# Substitutions in a nanobody against a bacterial peroxiredoxin

The starting design is a nanobody (VHH) that lies across a largely helical patch of a peroxiredoxin from Pseudomonadota.

Target sequence: MQKTKNILVVATEDPLEAMRVAAGLTIFGHEVTFLFSLSVEVSEAFQKAAELLELAEVDKIYSLEPFEDCEVADARRVENLWIESDLALAI

Starting design: EVQVVESGGGLVQPGGSLRLSCAASGFPPGTIIPAIAWYRQAPGNQHERVAIINVEGEIKYRDSVKGRFTISRDNAKNTGYLQMNSLKSEDTAVYYCATFTNPNPGDYFVDLYWGQGTQVTVSS

Co-folded model of the target and the binder:
Amino acid sequence: MQKTKNILVVATEDPLEAMRVAAGLTIFGHEVTFLFSLSVEVSEAFQKAAELLELAEVDKIYSLEPFEDCEVADARRVENLWIESDLALAI
Amino acid sequence: EVQVVESGGGLVQPGGSLRLSCAASGFPPGTIIPAIAWYRQAPGNQHERVAIINVEGEIKYRDSVKGRFTISRDNAKNTGYLQMNSLKSEDTAVYYCATFTNPNPGDYFVDLYWGQGTQVTVSS
Repeated sequence: MQKTKNILVVATEDPLEAMRVAAGLTIFGHEVTFLFSLSVEVSEAFQKAAELLELAEVDKIYSLEPFEDCEVADARRVENLWIESDLALAI
Repeated sequence: EVQVVESGGGLVQPGGSLRLSCAASGFPPGTIIPAIAWYRQAPGNQHERVAIINVEGEIKYRDSVKGRFTISRDNAKNTGYLQMNSLKSEDTAVYYCATFTNPNPGDYFVDLYWGQGTQVTVSS
């Protein structure tokens, strides 16, 4: 597989796993956008996953509703994220 | 047990050079290291990524170090390097090596391992 893809990772059922997948995909060289579709309990596990995202420099992080310091993505932004992605994963 | 050890820090004058080394060991058999990165933290600041190199040789630098710092890695030895040239006082910090490791190559999960840091001081 060549190479850099634009990947949208949407957290739906297992947001901690989604965060780790997003960090891993970024480390492997892909351009990753992350979207929280739900709020997540801010646990120690969440804090570790969030640190991994930060250190991997996953810098395009959005949420559908206000959550932590995330930029809220309106419907048009969400549509564009889906359209512009090479691959979308719901986790 | 996984160990990450930095070395090569020290006191240098502005315009000087240092070469940092990062030795990583103790990984389970079959582990790969998708990326090695250097971070730094000055007193009162958050840590920041200075440079990262992945297993394919792709590199990213913080803008403030581009052209002055060079990251490299030796995959056979699980060793990373940061050559720092034209050092400035604002480069003064503790430098940390981090490895992003993948013990199960069939998935995307990475584990992060840090060293204890090596001090770099740039002062007249």

The binder's CDR1 rests on target Ile27 and Phe28, its CDR3 spans the surface from target Glu17 to Leu55, and its framework meets target Leu55 and Glu57. Numbering is sequential along each chain rather than by an antibody scheme, and residues not marked as the target's belong to the binder.

Nothing here is measured: the structures are modelled, and each effect is judged from the predicted interface. Each step modifies the best design so far, called the template.

## Step 1: F100I/Y108F

In CDR3, Phe100 lies against target Ile27, Leu52, Leu55 and Ala56, and Tyr108 against target Leu25. Predicted affinity falls, so the starting design stays. The variant cannot be placed reliably, leaving no contacts to explain the loss.

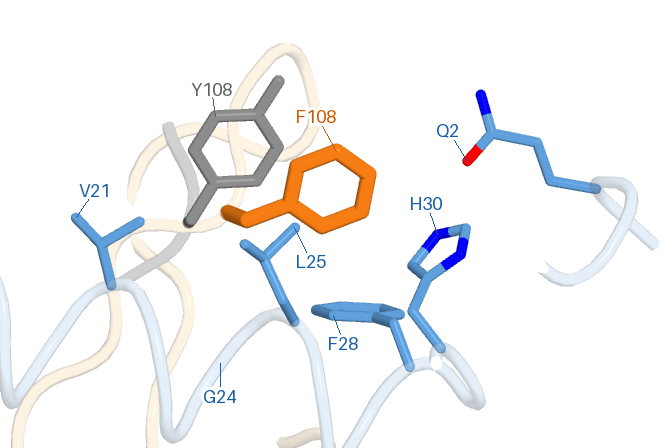
Y108F near target Leu25 and Phe28, with the old side chain gray, the new one orange and target residues blue. In every panel, a dashed line is a polar contact in that particular model; the description keeps to bonds found in a majority of the models.

## Step 2: F109S

Phe109 in CDR3 leans on target Glu17 and Arg20. With serine there, predicted affinity rises sharply, and this becomes the template. Ser109 hydrogen-bonds to target Glu17, suggesting that this charged patch prefers a polar neighbor to a phenyl ring. Elsewhere, Asn54 bonds to the target's Ile27 backbone, Val55 meets target Phe28, and Val110 forms a backbone-to-backbone hydrogen bond with target Arg20.

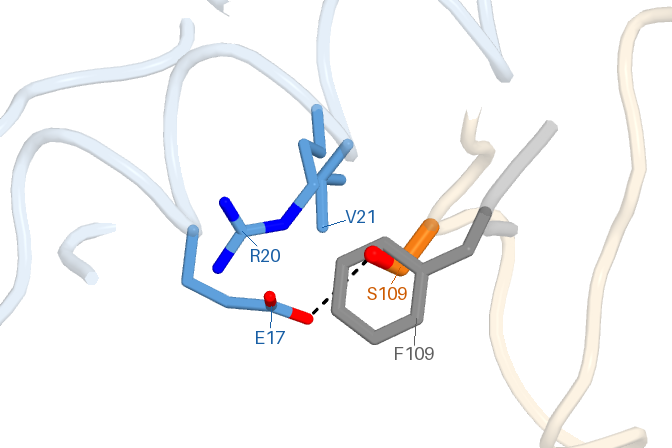
F109S beside target Glu17, Arg20 and Val21.

## Step 3: E58I/F100R

Glu58 in CDR2 grazes target Phe28 and Gly29, while Phe100 covers the hydrophobic patch around target Leu52. Predicted affinity falls steeply, and the pair is dropped. No dependable pose emerges, though burying arginine's charge among nonpolar side chains is a plausible cost.

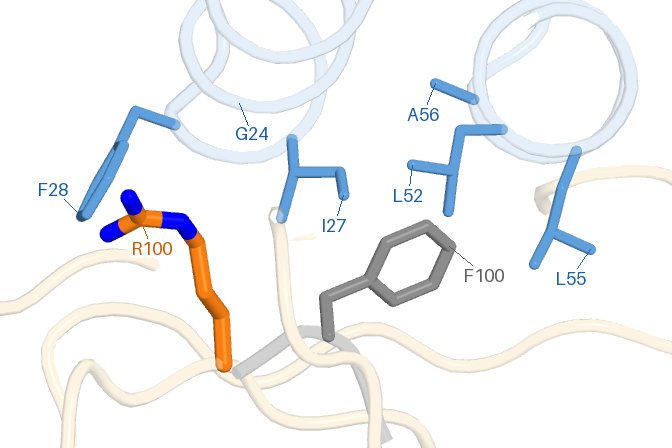
F100R among target Ile27, Leu52, Leu55 and Ala56.

## Step 4: E56Y/D107S

Glu56 in CDR2 brushes target Gln2 and Phe28, and Asp107 in CDR3 sits near the similarly charged target Glu17. The pair raises predicted affinity and is carried forward. Tyr56 settles on target Phe28, while Ser107 only skims target Glu17 and Val21. Added aromatic packing, relieved repulsion or both may be responsible.

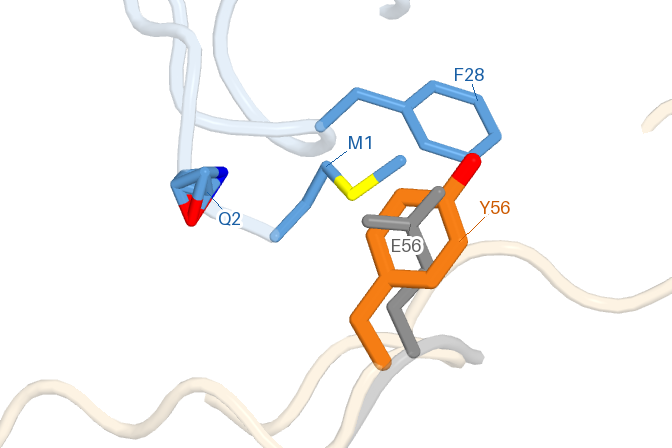
E56Y near target Gln2 and Phe28.

## Step 5: P34W/A35F

In CDR1, Pro34 contacts target Ile27 and Phe28, and Ala35 contacts target Ile27. A large fall in predicted affinity leaves the template unchanged. Both new rings reach target Phe28, but Tyr56 leaves it and Asn54 loses its hydrogen bond. The bulk probably pushes CDR2 away.

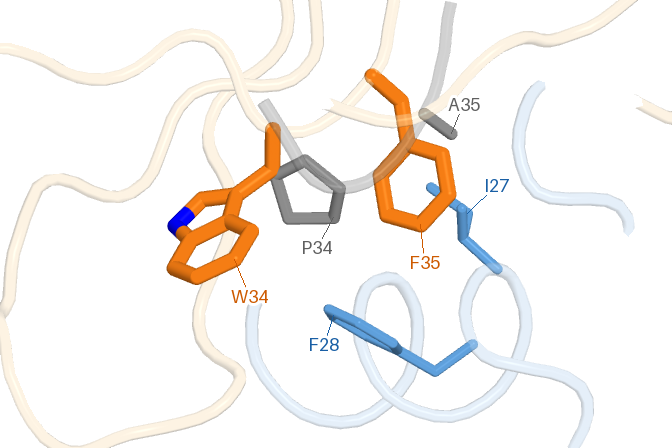
P34W/A35F against target Ile27 and Phe28.

## Step 6: P34A/F100Y

Pro34 touches target Ile27 and Phe28, and Phe100 touches target Ile27, Leu52 and Ala56. Predicted affinity rises, and both substitutions join the template. Ala34 still meets target Phe28. Tyr100 retains the ring's packing and adds hydrogen bonds to the target backbone at Leu55 and Ala56, a plausible source of the gain, although neither change is tested alone.

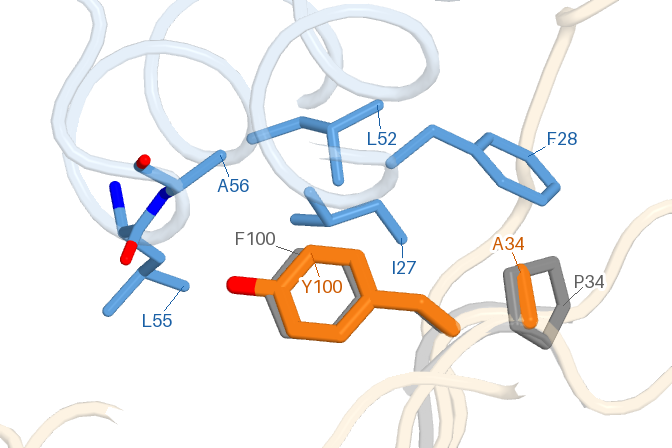
P34A/F100Y with target Ile27, Phe28, Leu55 and Ala56.

## Step 7: N54W/V55H

In CDR2, Asn54 bonds to the target's Ile27 backbone, and Val55 rests on target Phe28. Predicted affinity falls markedly, and the template stands. Trp54 still makes the bond, but His55 finds no stable partner and Tyr100 loses target Ala56. The larger residues may shift how the binder sits.

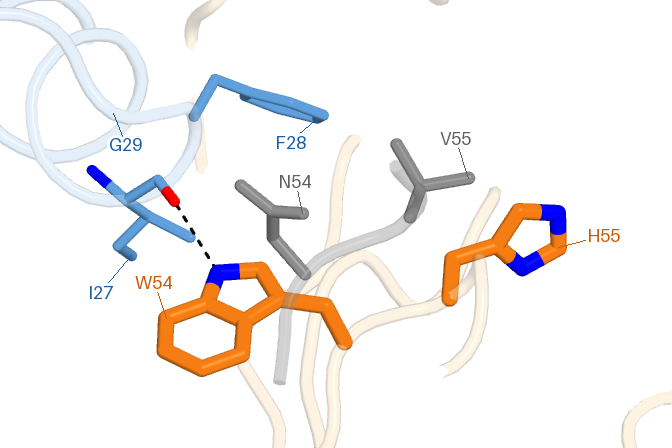
N54W/V55H beside target Ile27, Phe28 and Gly29.

## Step 8: Y100V/S109E

Tyr100 bonds to the target backbone at Leu55 and Ala56, and Ser109 to target Glu17. Predicted affinity holds about level, so neither substitution is kept. Val100 offers only nonpolar contact. Glu109 lies near target Glu17 but forms a salt bridge with target Arg20, while Lys60 gains one with target Glu57. These may offset the repulsion and lost hydrogen bonds.

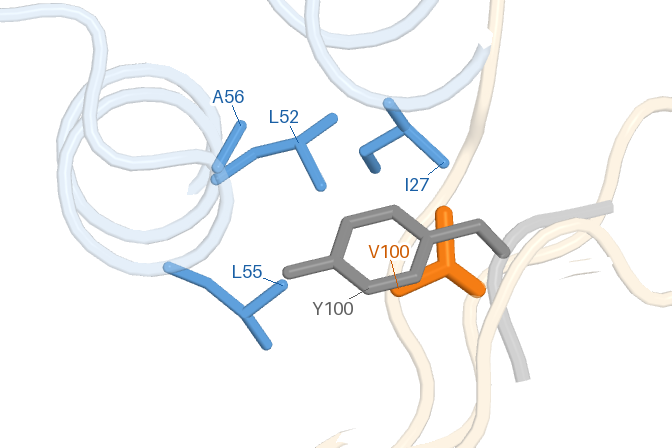
Y100V among target Ile27, Leu52, Leu55 and Ala56.

## Step 9: N54D/Y56P

Asn54 holds the target's Ile27 backbone, and Tyr56 covers target Gln2 and Phe28. Here predicted affinity falls, and the pair is set aside. Neither replacement keeps a lasting contact, and Val55 leaves target Phe28. Aspartate lacks asparagine's hydrogen-bond donor and proline constrains the loop, so either could loosen CDR2.

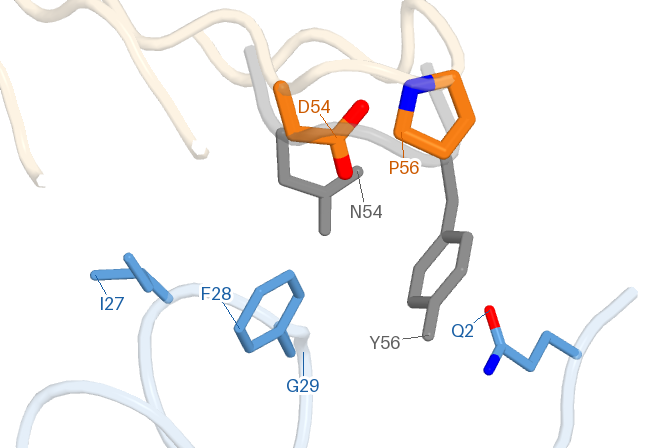
N54D/Y56P near target Gln2, Ile27 and Phe28.

## Step 10: D111E/L112V

Late in CDR3, Asp111 just reaches target Arg20, and Leu112 contacts target Leu52. Predicted affinity scarcely moves, and the template stays. Both replacements preserve the original chemistry and partners, which likely explains the tie.

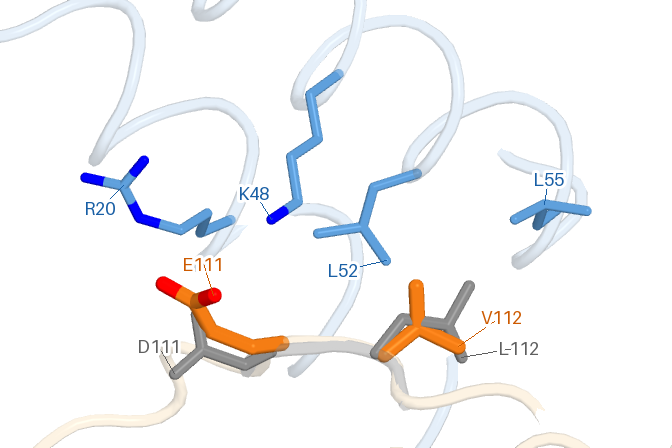
D111E/L112V near target Arg20 and Leu52.

## Step 11: A35I

The methyl group of Ala35 sits against target Ile27. This substitution alone makes predicted affinity fall sharply, and it is rejected. Ile35 adds contact with target Phe28, but Val55 and Tyr56 lose that ring, and the Asn54 hydrogen bond breaks. Position 35 apparently must stay small for CDR2 to close in.

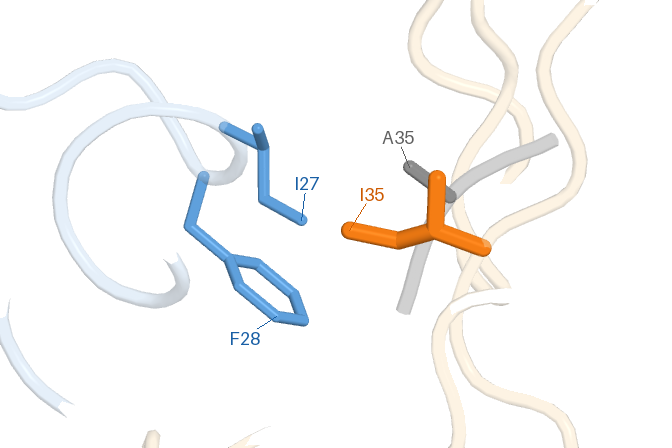
A35I against target Ile27 and Phe28.

## Step 12: L112W

Leu112 rests on target Leu52. With tryptophan, predicted affinity is essentially unchanged, so leucine remains. Trp112 spreads over target Lys48, Glu51, Leu52 and Leu55, while Tyr100 loses its bond to target Ala56. The gain and loss may cancel.

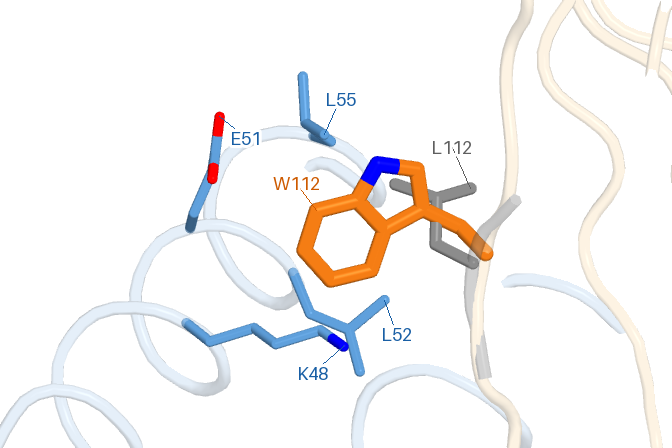
L112W beside target Lys48, Glu51, Leu52 and Leu55.

## Step 13: A35L/Y108H

Ala35 meets target Ile27, and Tyr108 lies on target Leu25 and Phe28. Predicted affinity falls far below that of the template, which is retained. Both replacements keep those partners, yet Tyr39 and Asn54 lose their bonds to the target backbone. Crowding at position 35 would fit the A35I result, though His108 may contribute.

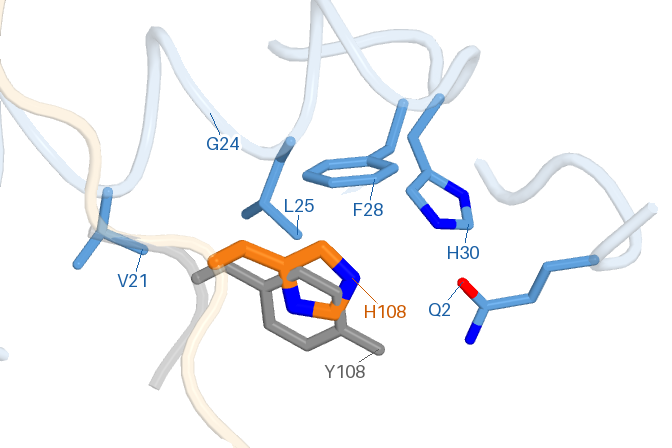
Y108H near target Leu25 and Phe28.

## Step 14: V55L/Y56L

Val55 and Tyr56 share target Phe28, with Tyr56 also on target Gln2. There is little change in predicted affinity, and the pair is not adopted. Leu55 of the binder only grazes the ring, but Leu56 keeps both of tyrosine's partners, suggesting that position 56 need not be aromatic.

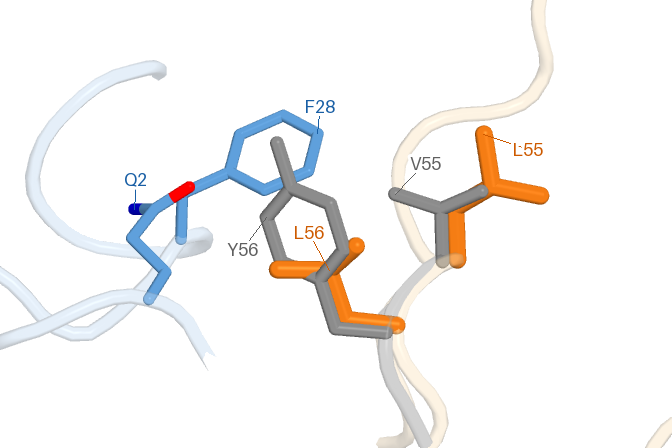
V55L/Y56L beside target Gln2 and Phe28.

## Step 15: S107V/V110E

Ser107 skims target Glu17 and Val21. Val110 nestles against target Ala23 and Gly24, its backbone bonded to target Arg20. Predicted affinity falls heavily, and both substitutions are discarded. Val107 has no consistent partner, and Glu110 lies on target Gly24 and Ile27 without the backbone bond. A carboxylate probably suits this nonpolar surface poorly.

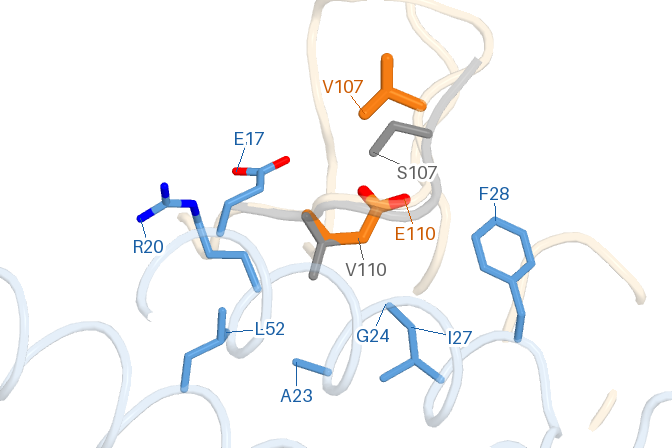
S107V/V110E near target Glu17, Arg20, Gly24 and Ile27.

## Step 16: E58Q/N102T

Glu58 lightly touches target Gln2, Phe28 and Gly29, and Asn102 in CDR3 brushes target Phe28. A rise in predicted affinity makes this the template. Gln58 remains peripheral, Thr102 packs against target Phe28, and Val110 and Leu112 pick up target Leu52 and Leu55, respectively. Threonine's methyl group may improve the fit, but removing the charge at position 58 could also matter.

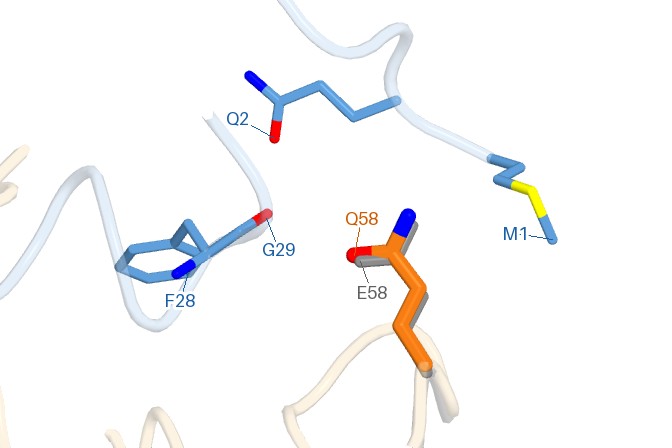
E58Q near target Met1, Gln2, Phe28 and Gly29.

## Step 17: V110W

Val110 now contacts target Ala23, Gly24 and Leu52 and bonds to the target's Arg20 backbone. Tryptophan brings a steep fall in predicted affinity, so valine stays. Trp110 still bonds to target Arg20, but Ala35 and Ile52 lose target Ile27, and Val55 loses target Phe28. The large ring seems to prop the interface open.

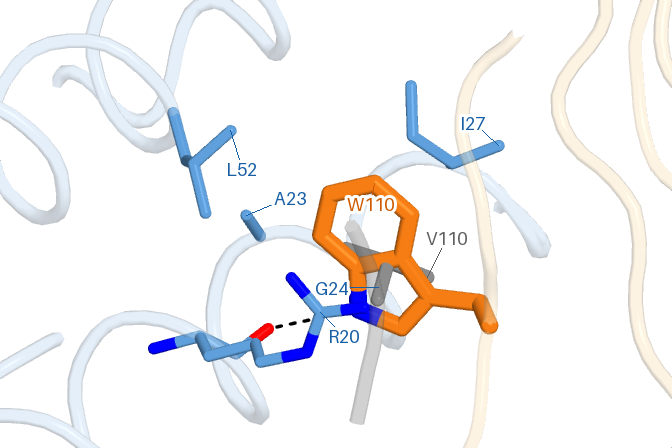
V110W against target Arg20, Gly24 and Leu52.

## Step 18: S107D/V110N

Ser107 just reaches target Phe28, and Val110 occupies its niche by target Ala23, Gly24 and Leu52. Predicted affinity falls by a wide margin, and the template holds. Asp107 puts a negative charge near target Glu17, while Asn110 makes only glancing contacts and loses the backbone bond. Repulsion and poorer packing probably combine.

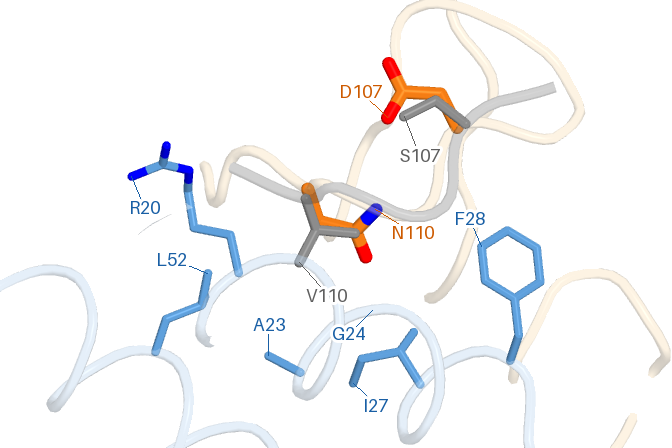
S107D/V110N near target Glu17, Arg20 and Gly24.

## Step 19: Y56L/V110E

Tyr56 hydrogen-bonds to target Gln2 and covers target Phe28, while Val110 sits on target Ala23, Gly24 and Leu52. The fall in predicted affinity is large, and neither change is kept. Leu56 preserves the packing without the hydrogen bond, Glu110 again lacks the bond to target Arg20, and Thr102 leaves target Phe28. Since Leu56 is tolerated in step 14, glutamate is the likelier cause.

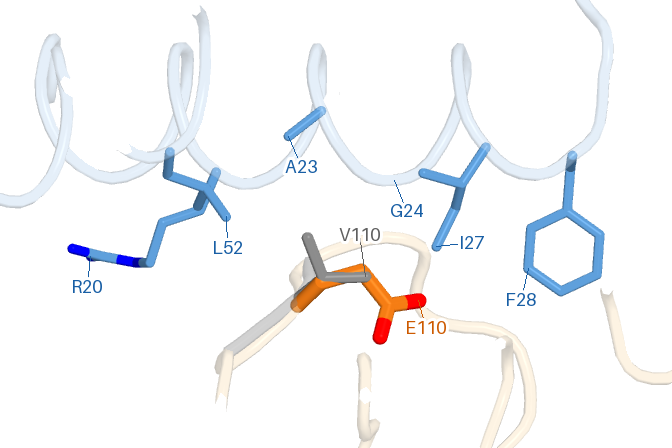
V110E beside target Arg20, Gly24 and Ile27.

## The final design and the target's preferences

The best design is the template from step 16. It carries P34A/E56Y/E58Q/F100Y/N102T/D107S/F109S, and its predicted affinity is far above that of the start.

Final design: EVQVVESGGGLVQPGGSLRLSCAASGFPPGTIIAAIAWYRQAPGNQHERVAIINVYGQIKYRDSVKGRFTISRDNAKNTGYLQMNSLKSEDTAVYYCATYTTPNPGSYSVDLYWGQGTQVTVSS

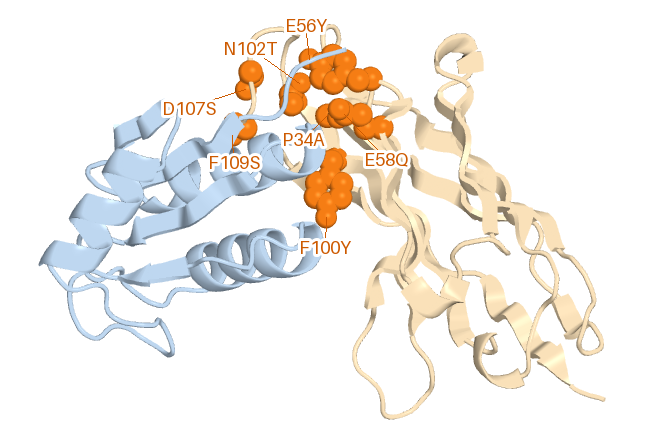
The final complex, with the target pale blue, the binder pale orange and side chains that differ from the start as orange spheres.

The predictions favor a binder that surrounds target Ile27 and Phe28 without crowding them. That means small residues at 34 and 35, a hydrogen-bond donor such as asparagine at 54, and side chains offering nonpolar surface at 55, 56, 102 and 108. Around target Leu52 to Glu57, they favor Tyr100, which combines packing with bonds to the backbone, supported by framework Tyr39, Arg49 and Trp114. Along the target helix from Glu17 to Gly24, they favor a polar residue at 109, a compact hydrophobic one at 110 and, less certainly, neutral serine at 107. Position 112 accepts hydrophobic residues of varied size.

The clearest thing to avoid is bulk at 35 or 110, where added local contact comes with losses elsewhere. Paired substitutions also argue against glutamate or asparagine at 110, arginine at 100, aspartate at 107, and changes that pull CDR2 off target Ile27 and Phe28.